# Fitting a minibinder to TFIIH subunit 3

The surface in question, on mouse general transcription factor IIH subunit 3, is mostly helical, with hydrophobic side chains set among polar and charged ones. A 75-residue minibinder covers it with two helices and the loop between them.

Target: MAADEDELNLLVIIVDTNPIWWGKQALKESQFTLSKCMDAVMVLANSHLFMNRSNQLAVIASHIQESRLLYPGKNGGLGDFFGDPGNALPDCNPSGSKDGKYELLTVANEVIAEEIKDLMTKSDIKGQHTETLLAGSLAKALCYIHRVNKAVKDNQEMKSRILVIKAAEDSALQYMNFMNVIFAAQKQNILIDACVLDSDSGLLQQACDITGGLYLKVPQMPSLLQYLLWVFLPDQDQRSQLILPPPIHVDYRAACFCHRSLIEIGYVCSVCLSIFCNFSPICTTCETAFKISLPPVLKAKKKKQKVSL

Starting binder: MSDDEKEKLARILREEIEAIKEAIQDNPDNPPNVAFFFRLLRKVVEALLEIKGGDDVEVDVSLKDGKVQIIFRRV

Modelled complex:
């Protein structure tokens, strides 16, 4: 594809750095640590940068208190990230020289290592929030992609994709914001890929299905790097020529927010759109009181159409 | 580049080479995927040779008996 030589390929990696979840792994004496996870991410990032001199990279840490852009870092002109359209991110190989390419790779690796150390050593786990801010991190990724896309020259095209490496469980509180971000990504032709380390994520399964990305739960956490390279390194065009894991069947039945189990019939909070398997006069997510005026019997009729085991 | 910067980069490239070799060896029965990684591996090995002062060296990669082999030829 000769036209693709003028095409920029942006990969945004979102890493779940939830210190509570990773702390629990350390208490279980798991051999797979956040450091090993970040080592795998760095190898993936380096591979992406090496595949093509025009490839672009961003790495975002998704934490319980913030979403932090690890690369480009604070010294990479964070103010330019949101303000000035003329200050596009550094090209991975701007000069086309081999020395320029290698220097950028070294800088990216150093910046990511410094920023993750700063995040994990300065984070203050005294707040009330224990859930990873994934929806906010996705929104930050979309804002970043939008800014880079505005800086692309008129004779260039850009393909963009987001890879989420998810450790902690889905957040019920973020459902509405999460779905809004997924549909925004779909409208902008941005793929969302998901690599899940521990528990399956119904929200990420939907995100991948809606945007056309790939979803994979890693069979064994120590094999993460192999799956990152094998499944998630190829871009949208390269995937059509490769043998990838088969698509999973996505179950769009909502998981209840109270037990996180799949349900056929549920109750929806009219304010926060949380879904529950049992009726309650007060939404346990947003604490909105609501009236019992809708007949549950109408939703029970859908139960008769379920194929039972 | 300084000698310290070259050494840091060489370590990064060696880690890349080993990771790519391992990926190929774990899934050797998928020819399109193996070919994809051979192209990447060749680029990384060539970069490492350039840093070490190896000029005009052609690199070929192959899979034999489940192991990745890297062959160097002087051009």
């Amino acid at each position: 594809m000769a036209a693709d030589e003028d095409e920029l390929n942006l990969l945004v990696i979102i890493v779940d750095t939830n210190p509570i979840w990773w702390g629990k792994q350390a208490l279980k004496e798991s051999q797979f640590t956040l450091s090993k996870c970040m080592d795998a991410v760095m190898v993936l990032a380096n591979s992406h940068l090496f595949m093509n001199r025009s490839n672009q990279l961003a790495v975002i840490a998704s934490h319980i208190q913030e979403s932090r852009l690890l690369y480009p870092g604070k010294n990479g002109g964070l103010g330019d990230f949101f303000g000035d359209p003329g200050n596009a991110l550094p090209d991975c190989n701007p000069s086309g020289s081999k020395d320029g390419k290698y220097e950028l790779l070294t800088v990216a690796n150093e910046v990511i290592a410094e920023e993750i150390k700063d995040l994990m050593t300065k984070s203050d786990i005294k707040g009330q929030h224990t859930e990873t801010l994934l929806a906010g991190s996705l929104a930050k990724a979309l804002c970043y992609i939008h800014r880079v896309n505005k800086a692309v020259k008129d004779n260039q095209e850009m393909k963009s994709r987001i890879l989420v490496i998810k450790a902690a469980e889905d957040s019920a509180l973020q459902y509405m914001n999460f779905m809004n971000v997924i549909f925004a990504a779909q409208k902008q032709n941005i793929l969302i890929d998901a690599c899940v380390l521990d528990s399956d994520s119904g929200l990420l399964q939907q995100a991948c299905d809606i945007t056309g990305g790939l979803y994979l739960k890693v069979p064994q956490m120590p094999s993460l790097l192999q799956y990152l390279l094998w499944v998630f390194l190829p871009d949208q065009d390269q995937r059509s020529q490769l043998i990838l894991p088969p698509p999973i069947h996505v179950d769009y039945r909502a998981a209840c927010f109270c037990h996180r189990s799949l349900i056929e019939i549920g109750y929806v909070c009219s304010v926060c759109l949380s879904i529950f398997c049992n009726f309650s006069p007060i939404c346990t997510t947003c604490e909105t009181a609501f009236k019992i005026s809708l007949p549950p019997v109408l939703k029970a009729k859908k139960k008769k159409q379920k194929v039972s085991l | 580049m300084s000698d310290d910067e070259k050494e840091k980069l060489a370590r990064i490239l060696r880690e890349e080479i080993e990771a790519i070799k391992e990926a190929i060896q774990d899934n050797p029965d998928n020819p399109p995927n193996v070919a994809f990684f051979f192209r990447l591996l060749r680029k990384v090995v060539e970069a490492l040779l350039e840093i070490k002062g190896g000029d005009d060296v052609e690199v070929d990669v192959s899979l034999k008996d489940g192991k990745v082999q890297i062959i160097f030829r002087r051009v």

Every structure and outcome here is a model's prediction, plausible but untested by experiment. All changes are to the binder, and each candidate is made from the best design so far and compared with it.

## 1. Positions 15 and 27

How should glutamate 15 to arginine and asparagine 27 to leucine affect binding?

Prediction: It likely improves.

In the loop, Asn27 rests against the target's Trp230. Leucine keeps that contact and adds the target's Gln226, while position 15 makes no steady contact either way. A hydrophobic partner for the tryptophan ring is the likelier explanation, though neither change is tested alone. Both carry forward.

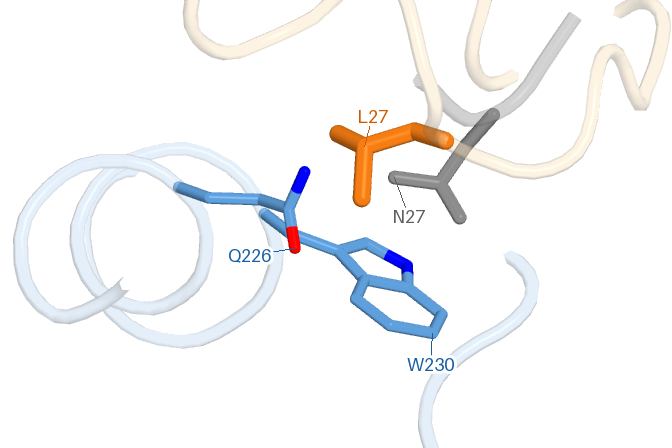
Asparagine 27 to leucine beside the target's Gln226 and Trp230, with the old side chain gray, the new one orange and target residues blue. These views use one predicted model apiece and draw its polar contacts as dashes; a bond that most other predictions lack is treated as absent in the text.

## 2. Positions 8, 19, 27 and 28

Is the design better, worse or the same with lysine 8 to phenylalanine, alanine 19 to tyrosine, leucine 27 to lysine and proline 28 to phenylalanine?

Prediction: Worse.

Phe8 trades a salt bridge with the target's Glu110 for packing, and Lys27 only grazes Trp230. Tyr19 adds the target's Leu225, while Phe28 meets Trp230 as proline does. The losses may outweigh the extra packing, and the changes are dropped.

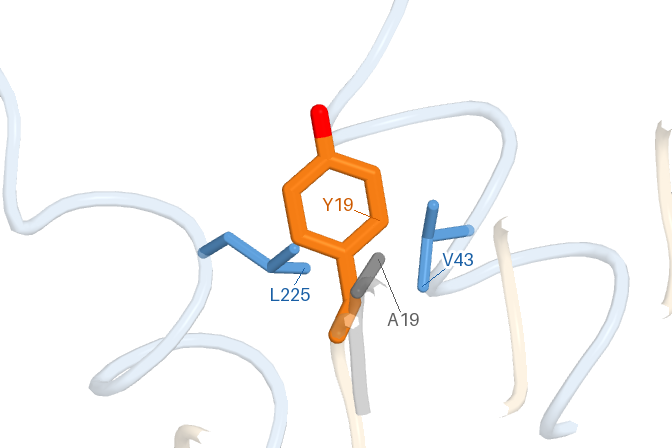
Alanine 19 to tyrosine, with the target's Val43 and Leu225.

## 3. Positions 5 and 27

Do glutamate 5 to histidine and leucine 27 to phenylalanine give the target a stronger partner?

Prediction: No, an equivalent one.

His5 removes a negative charge near the target's Glu103. Phe27 stays on the target's Trp230 and exchanges Gln226 for Tyr227, so either hydrophobic side chain seems to serve. Neither change is kept.

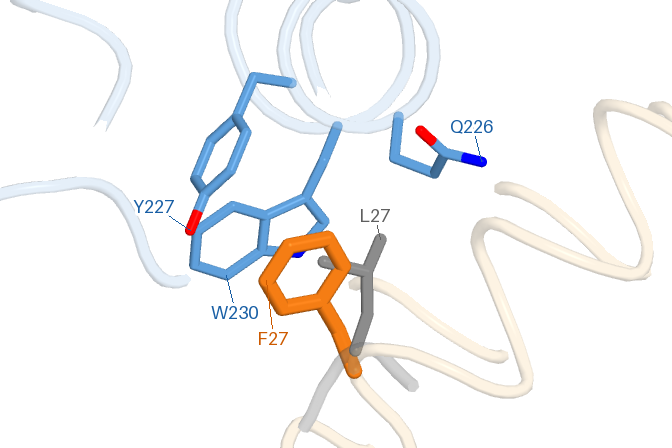
Leucine 27 to phenylalanine, with the target's Gln226, Tyr227 and Trp230.

## 4. Positions 16 and 36

Do glutamate 16 to alanine and phenylalanine 36 to lysine damage the interface?

Prediction: Yes, binding likely suffers badly.

This candidate cannot be placed on the target with confidence, so only the old contacts offer clues. Glu16 hydrogen-bonds to the target's Asn46 and Ser47, which alanine's side chain cannot do. Phe36 nestles among the target's Met51, Leu233, Pro234 and Leu242, an oily setting for a charge. Either change could be responsible, and both are discarded.

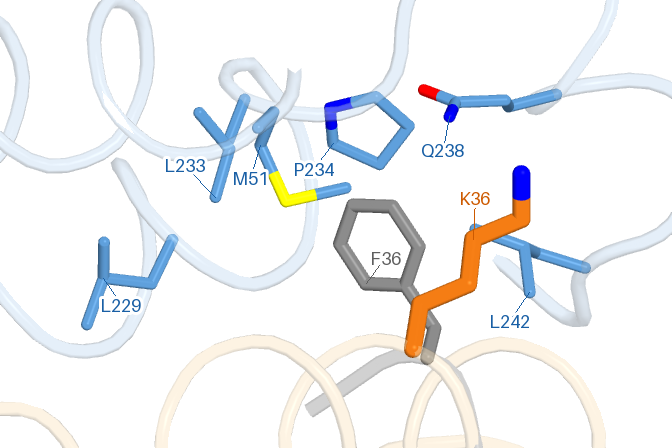
Phenylalanine 36 to lysine, laid onto the earlier pose near the target's Met51, Leu233, Pro234 and Leu242.

## 5. Positions 5, 16, 50 and 54

What is expected from glutamate 5 to serine, glutamate 16 to asparagine, glutamate 50 to aspartate and glycine 54 to glutamate?

Prediction: Binding likely improves.

Ser5 removes the like-charge pairing with the target's Glu103. Asn16 gives up the hydrogen bonds to Ser47 but keeps the one to Asn46. Asp50 retains a hydrogen bond to the target's Tyr102, packs against that ring and gains a salt bridge with Lys98. Position 54 has no steady contact. Better charge matching may help, but no single change can take the credit. All four carry forward.

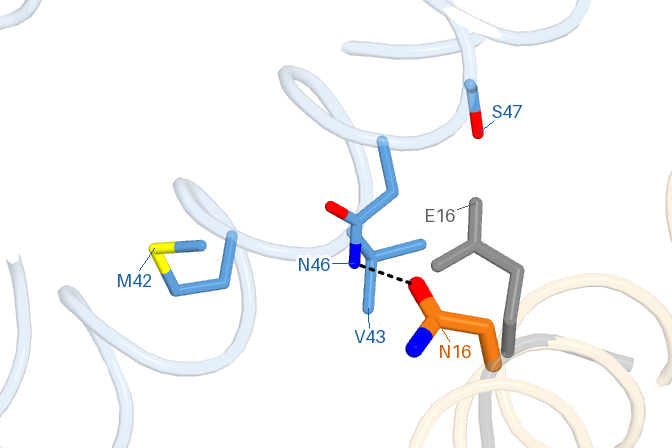
Glutamate 16 to asparagine, with the target's Met42, Val43, Asn46 and Ser47.

## 6. Positions 16, 20, 37 and 40

Where do asparagine 16 to arginine, isoleucine 20 to alanine, phenylalanine 37 to tyrosine and leucine 40 to phenylalanine leave the design?

Prediction: About the same.

Arg16 loses the hydrogen bond to the target's Asn46 and lies against Met42 and Val43. Ala20 and Tyr37 both give up packing on the target's Leu229, but the larger Phe40 reaches it, along with Leu233. One helix may be filling space the other vacates. The changes are set aside.

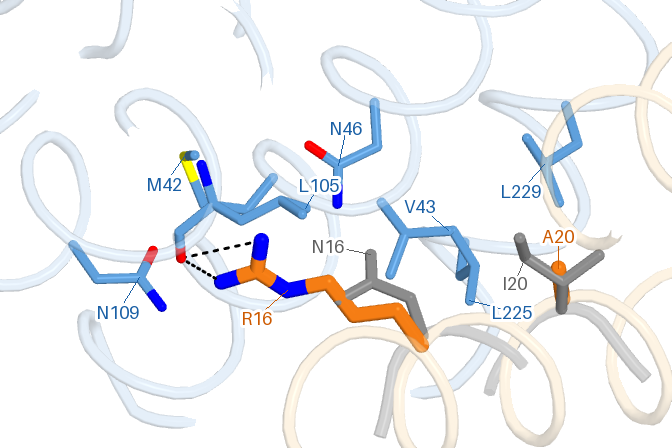
Asparagine 16 to arginine and isoleucine 20 to alanine, with target residues including Met42, Val43, Asn46 and Leu229.

## 7. Positions 32 and 37

Would proline 32 to arginine and phenylalanine 37 to isoleucine make a stronger partner?

Prediction: No, a weaker one.

Phe37 spans the target's Leu229 and Trp230, whereas isoleucine reaches only Leu229. Position 32 skims the target with either side chain. Since Tyr37 keeps Trp230 in a candidate that holds level, the lost aromatic contact is a reasonable suspect, though removing proline could also matter. Neither change stays.

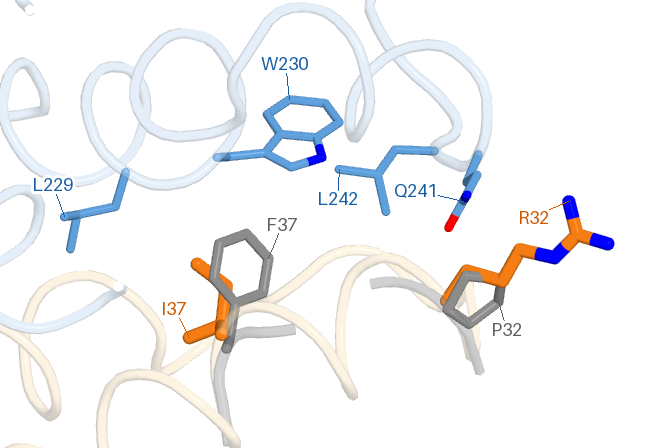
Phenylalanine 37 to isoleucine and proline 32 to arginine, with the target's Leu229, Trp230, Gln241 and Leu242.

## 8. Positions 3 and 46

Is the interface harmed by aspartate 3 to glutamate and glutamate 46 to lysine?

Prediction: No, binding likely holds.

Neither position steadily touches the target before or after, which probably explains why even a charge reversal passes unnoticed. The best design so far is unchanged.

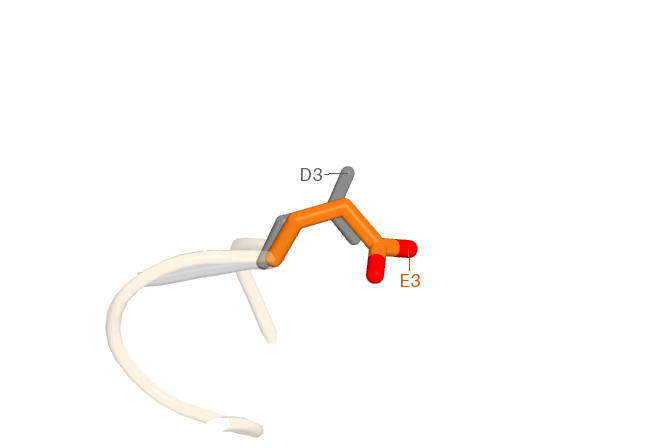
Aspartate 3 to glutamate, with no target residue close enough to draw.

## 9. Positions 16, 27, 33 and 36

How does binding respond to asparagine 16 to histidine, leucine 27 to alanine, asparagine 33 to phenylalanine and phenylalanine 36 to methionine?

Prediction: It is likely much impaired.

His16 gains contacts, including a hydrogen bond to the target's Ser47, but Ala27 scarcely reaches Trp230. Phe33 moves onto that tryptophan, abandoning asparagine's hydrogen bond to the target's Ile243 backbone. Met36 keeps the target's Met51 and Pro234 but loses Leu233, Gln238 and Leu242. This end of the interface appears to loosen, and all four changes are dropped.

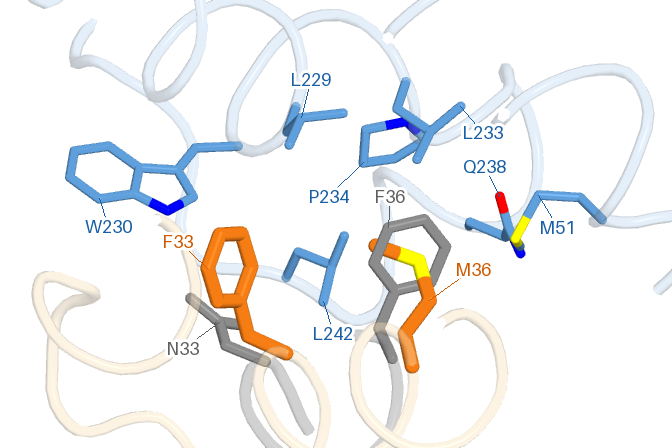
Phenylalanine 36 to methionine and asparagine 33 to phenylalanine, with target residues including Met51, Trp230, Leu233 and Leu242.

## 10. Positions 12, 19, 36 and 40

Is the design better or worse with isoleucine 12 to valine, alanine 19 to phenylalanine, phenylalanine 36 to arginine and leucine 40 to lysine?

Prediction: Far worse.

No reliable bound arrangement emerges. In the best design so far, Ile12 meets the target's Asn109, Ala19 brushes Val43 and Leu225, and Phe36 and Leu40 both cover Met51. Putting two positive charges on that hydrophobic patch is a plausible cause, although the other changes may contribute. None is retained.

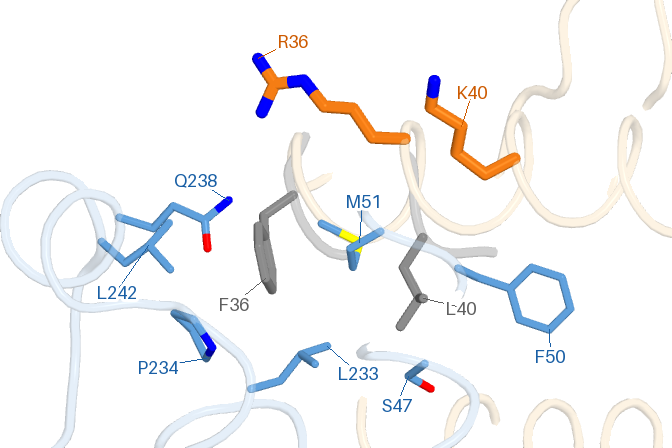
Phenylalanine 36 to arginine and leucine 40 to lysine, laid onto the earlier pose near the target's Phe50, Met51 and Leu233.

## 11. Positions 9 and 47

Does the target gain a stronger partner from leucine 9 to isoleucine and alanine 47 to methionine?

Prediction: No, a comparable one.

Ile9 still rests on the target's Tyr102, and Met47 meets Phe50 and Tyr102 just as alanine does. These rings seem to accept nonpolar neighbours of different shapes without rewarding bulk. The changes are left behind.

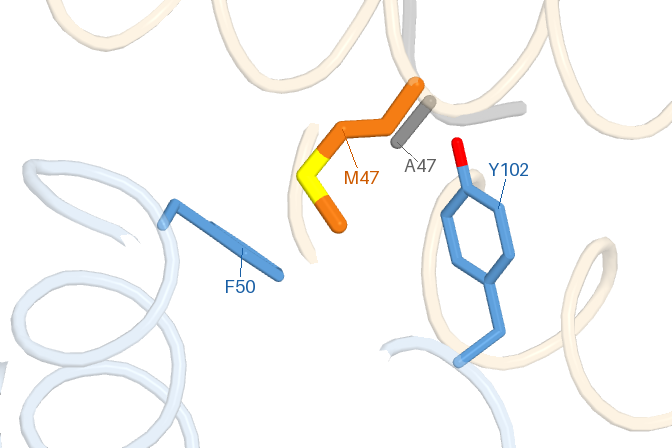
Alanine 47 to methionine, with the target's Phe50 and Tyr102.

## 12. Positions 20 and 23

Do isoleucine 20 to lysine and alanine 23 to arginine hurt the interface?

Prediction: Yes, likely severely.

Lys20 replaces packing on the target's Val43 and Leu229 with a hydrogen bond to Ser47. Arg23 still touches the target's Leu225 and Gln226 but loses the backbone hydrogen bond to Gln226. Candidate 6 tolerates similar losses with Ala20 and Phe40, so long, charged side chains in this snug region may be the larger problem. Both are discarded.

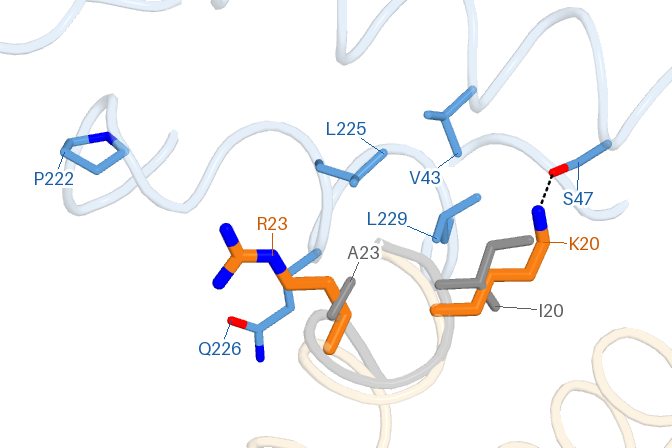
Alanine 23 to arginine and isoleucine 20 to lysine, with target residues including Val43, Ser47, Gln226 and Leu229.

## 13. Positions 20, 32, 33 and 47

What should follow from isoleucine 20 to serine, proline 32 to tryptophan, asparagine 33 to lysine and alanine 47 to serine?

Prediction: Binding is likely far weaker.

Trp32 gains packing around the target's Pro234 and Leu242, and Ser47 on the binder keeps alanine's contacts. However, Ser20 hardly reaches the target's Val43 and Leu229, and Lys33 loses all steady contact, including the bond to the Ile243 backbone. The new ring apparently cannot compensate, and nothing carries forward.

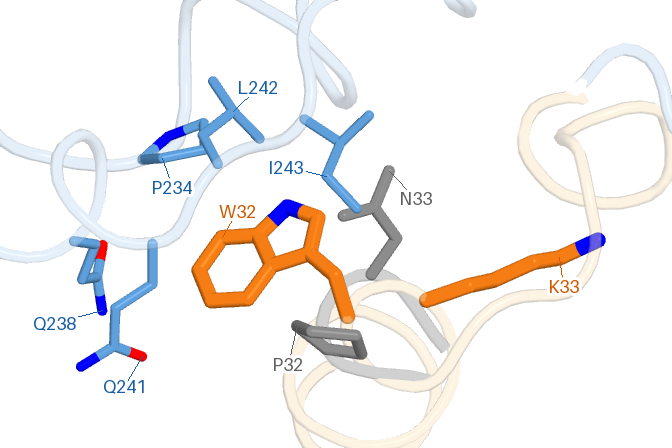
Proline 32 to tryptophan and asparagine 33 to lysine, with the old binder laid onto the new pose near the target's Pro234, Leu242 and Ile243.

## 14. Positions 16 and 51

Are asparagine 16 to aspartate and isoleucine 51 to methionine better, worse or neutral together?

Prediction: Roughly neutral.

Asp16, similar in shape to asparagine, preserves the hydrogen bond to the target's Asn46. Methionine loses the contact that Ile51 makes with the target's Tyr102, suggesting that this contact is dispensable. Neither change is adopted.

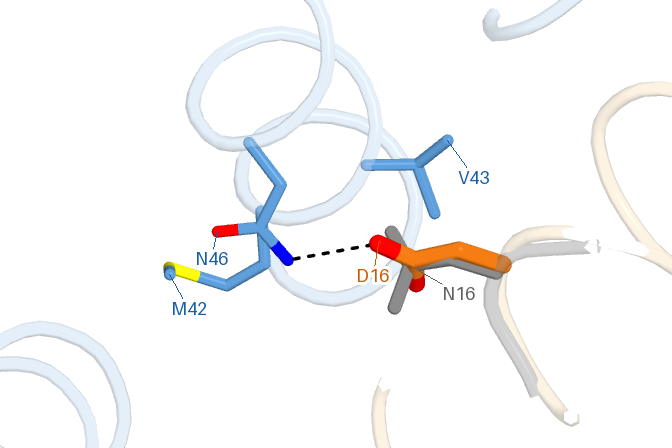
Asparagine 16 to aspartate, with the target's Met42, Val43 and Asn46.

## What this target wants

The overall best is candidate 5, predicted to bind better than the starting design. It carries Ser5, Arg15, Asn16, Leu27, Asp50 and Glu54, and its modelled interface is confident.

Final binder: MSDDSKEKLARILRRNIEAIKEAIQDLPDNPPNVAFFFRLLRKVVEALLDIKGEDDVEVDVSLKDGKVQIIFRRV

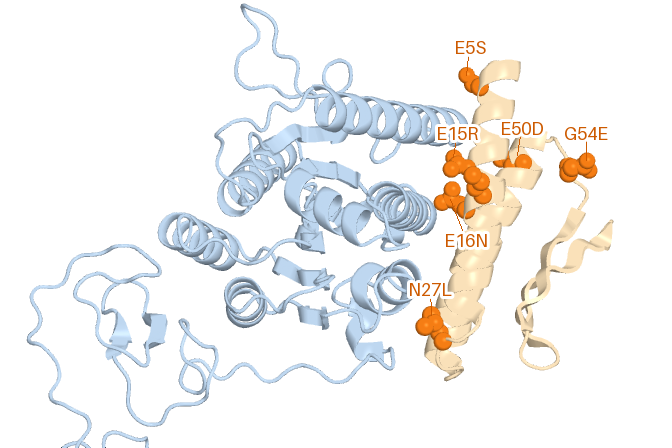
The final complex, with the target pale blue, the binder pale orange and side chains that differ from the start as orange spheres.

Because the changes come in groups, preferences at single positions are inferences. The predictions favor a hydrophobic centre: Phe36 against the target's Met51, Leu233, Pro234 and Leu242, supported by nonpolar side chains at binder positions 20 and 40. Every candidate that replaces Phe36 fares far worse, even with methionine. The target's Trp230 appears to want an aromatic ring at binder position 37 and leucine or phenylalanine at 27, while its Phe50 and Tyr102 accept alanine or methionine at 47.

Around that centre, the predictions favor Asn33 bonding to the target's Ile243 backbone, a small residue at 23, and Lys8 and Asp50 paired with the target's Glu110 and Lys98. Binder position 16 accepts several polar side chains, with asparagine, aspartate and glutamate all bonding to the target's Asn46. Above all, the predictions favor keeping lysine and arginine out of binder positions 20, 23, 36 and 40, and avoiding extra bulk that comes at the expense of these established contacts.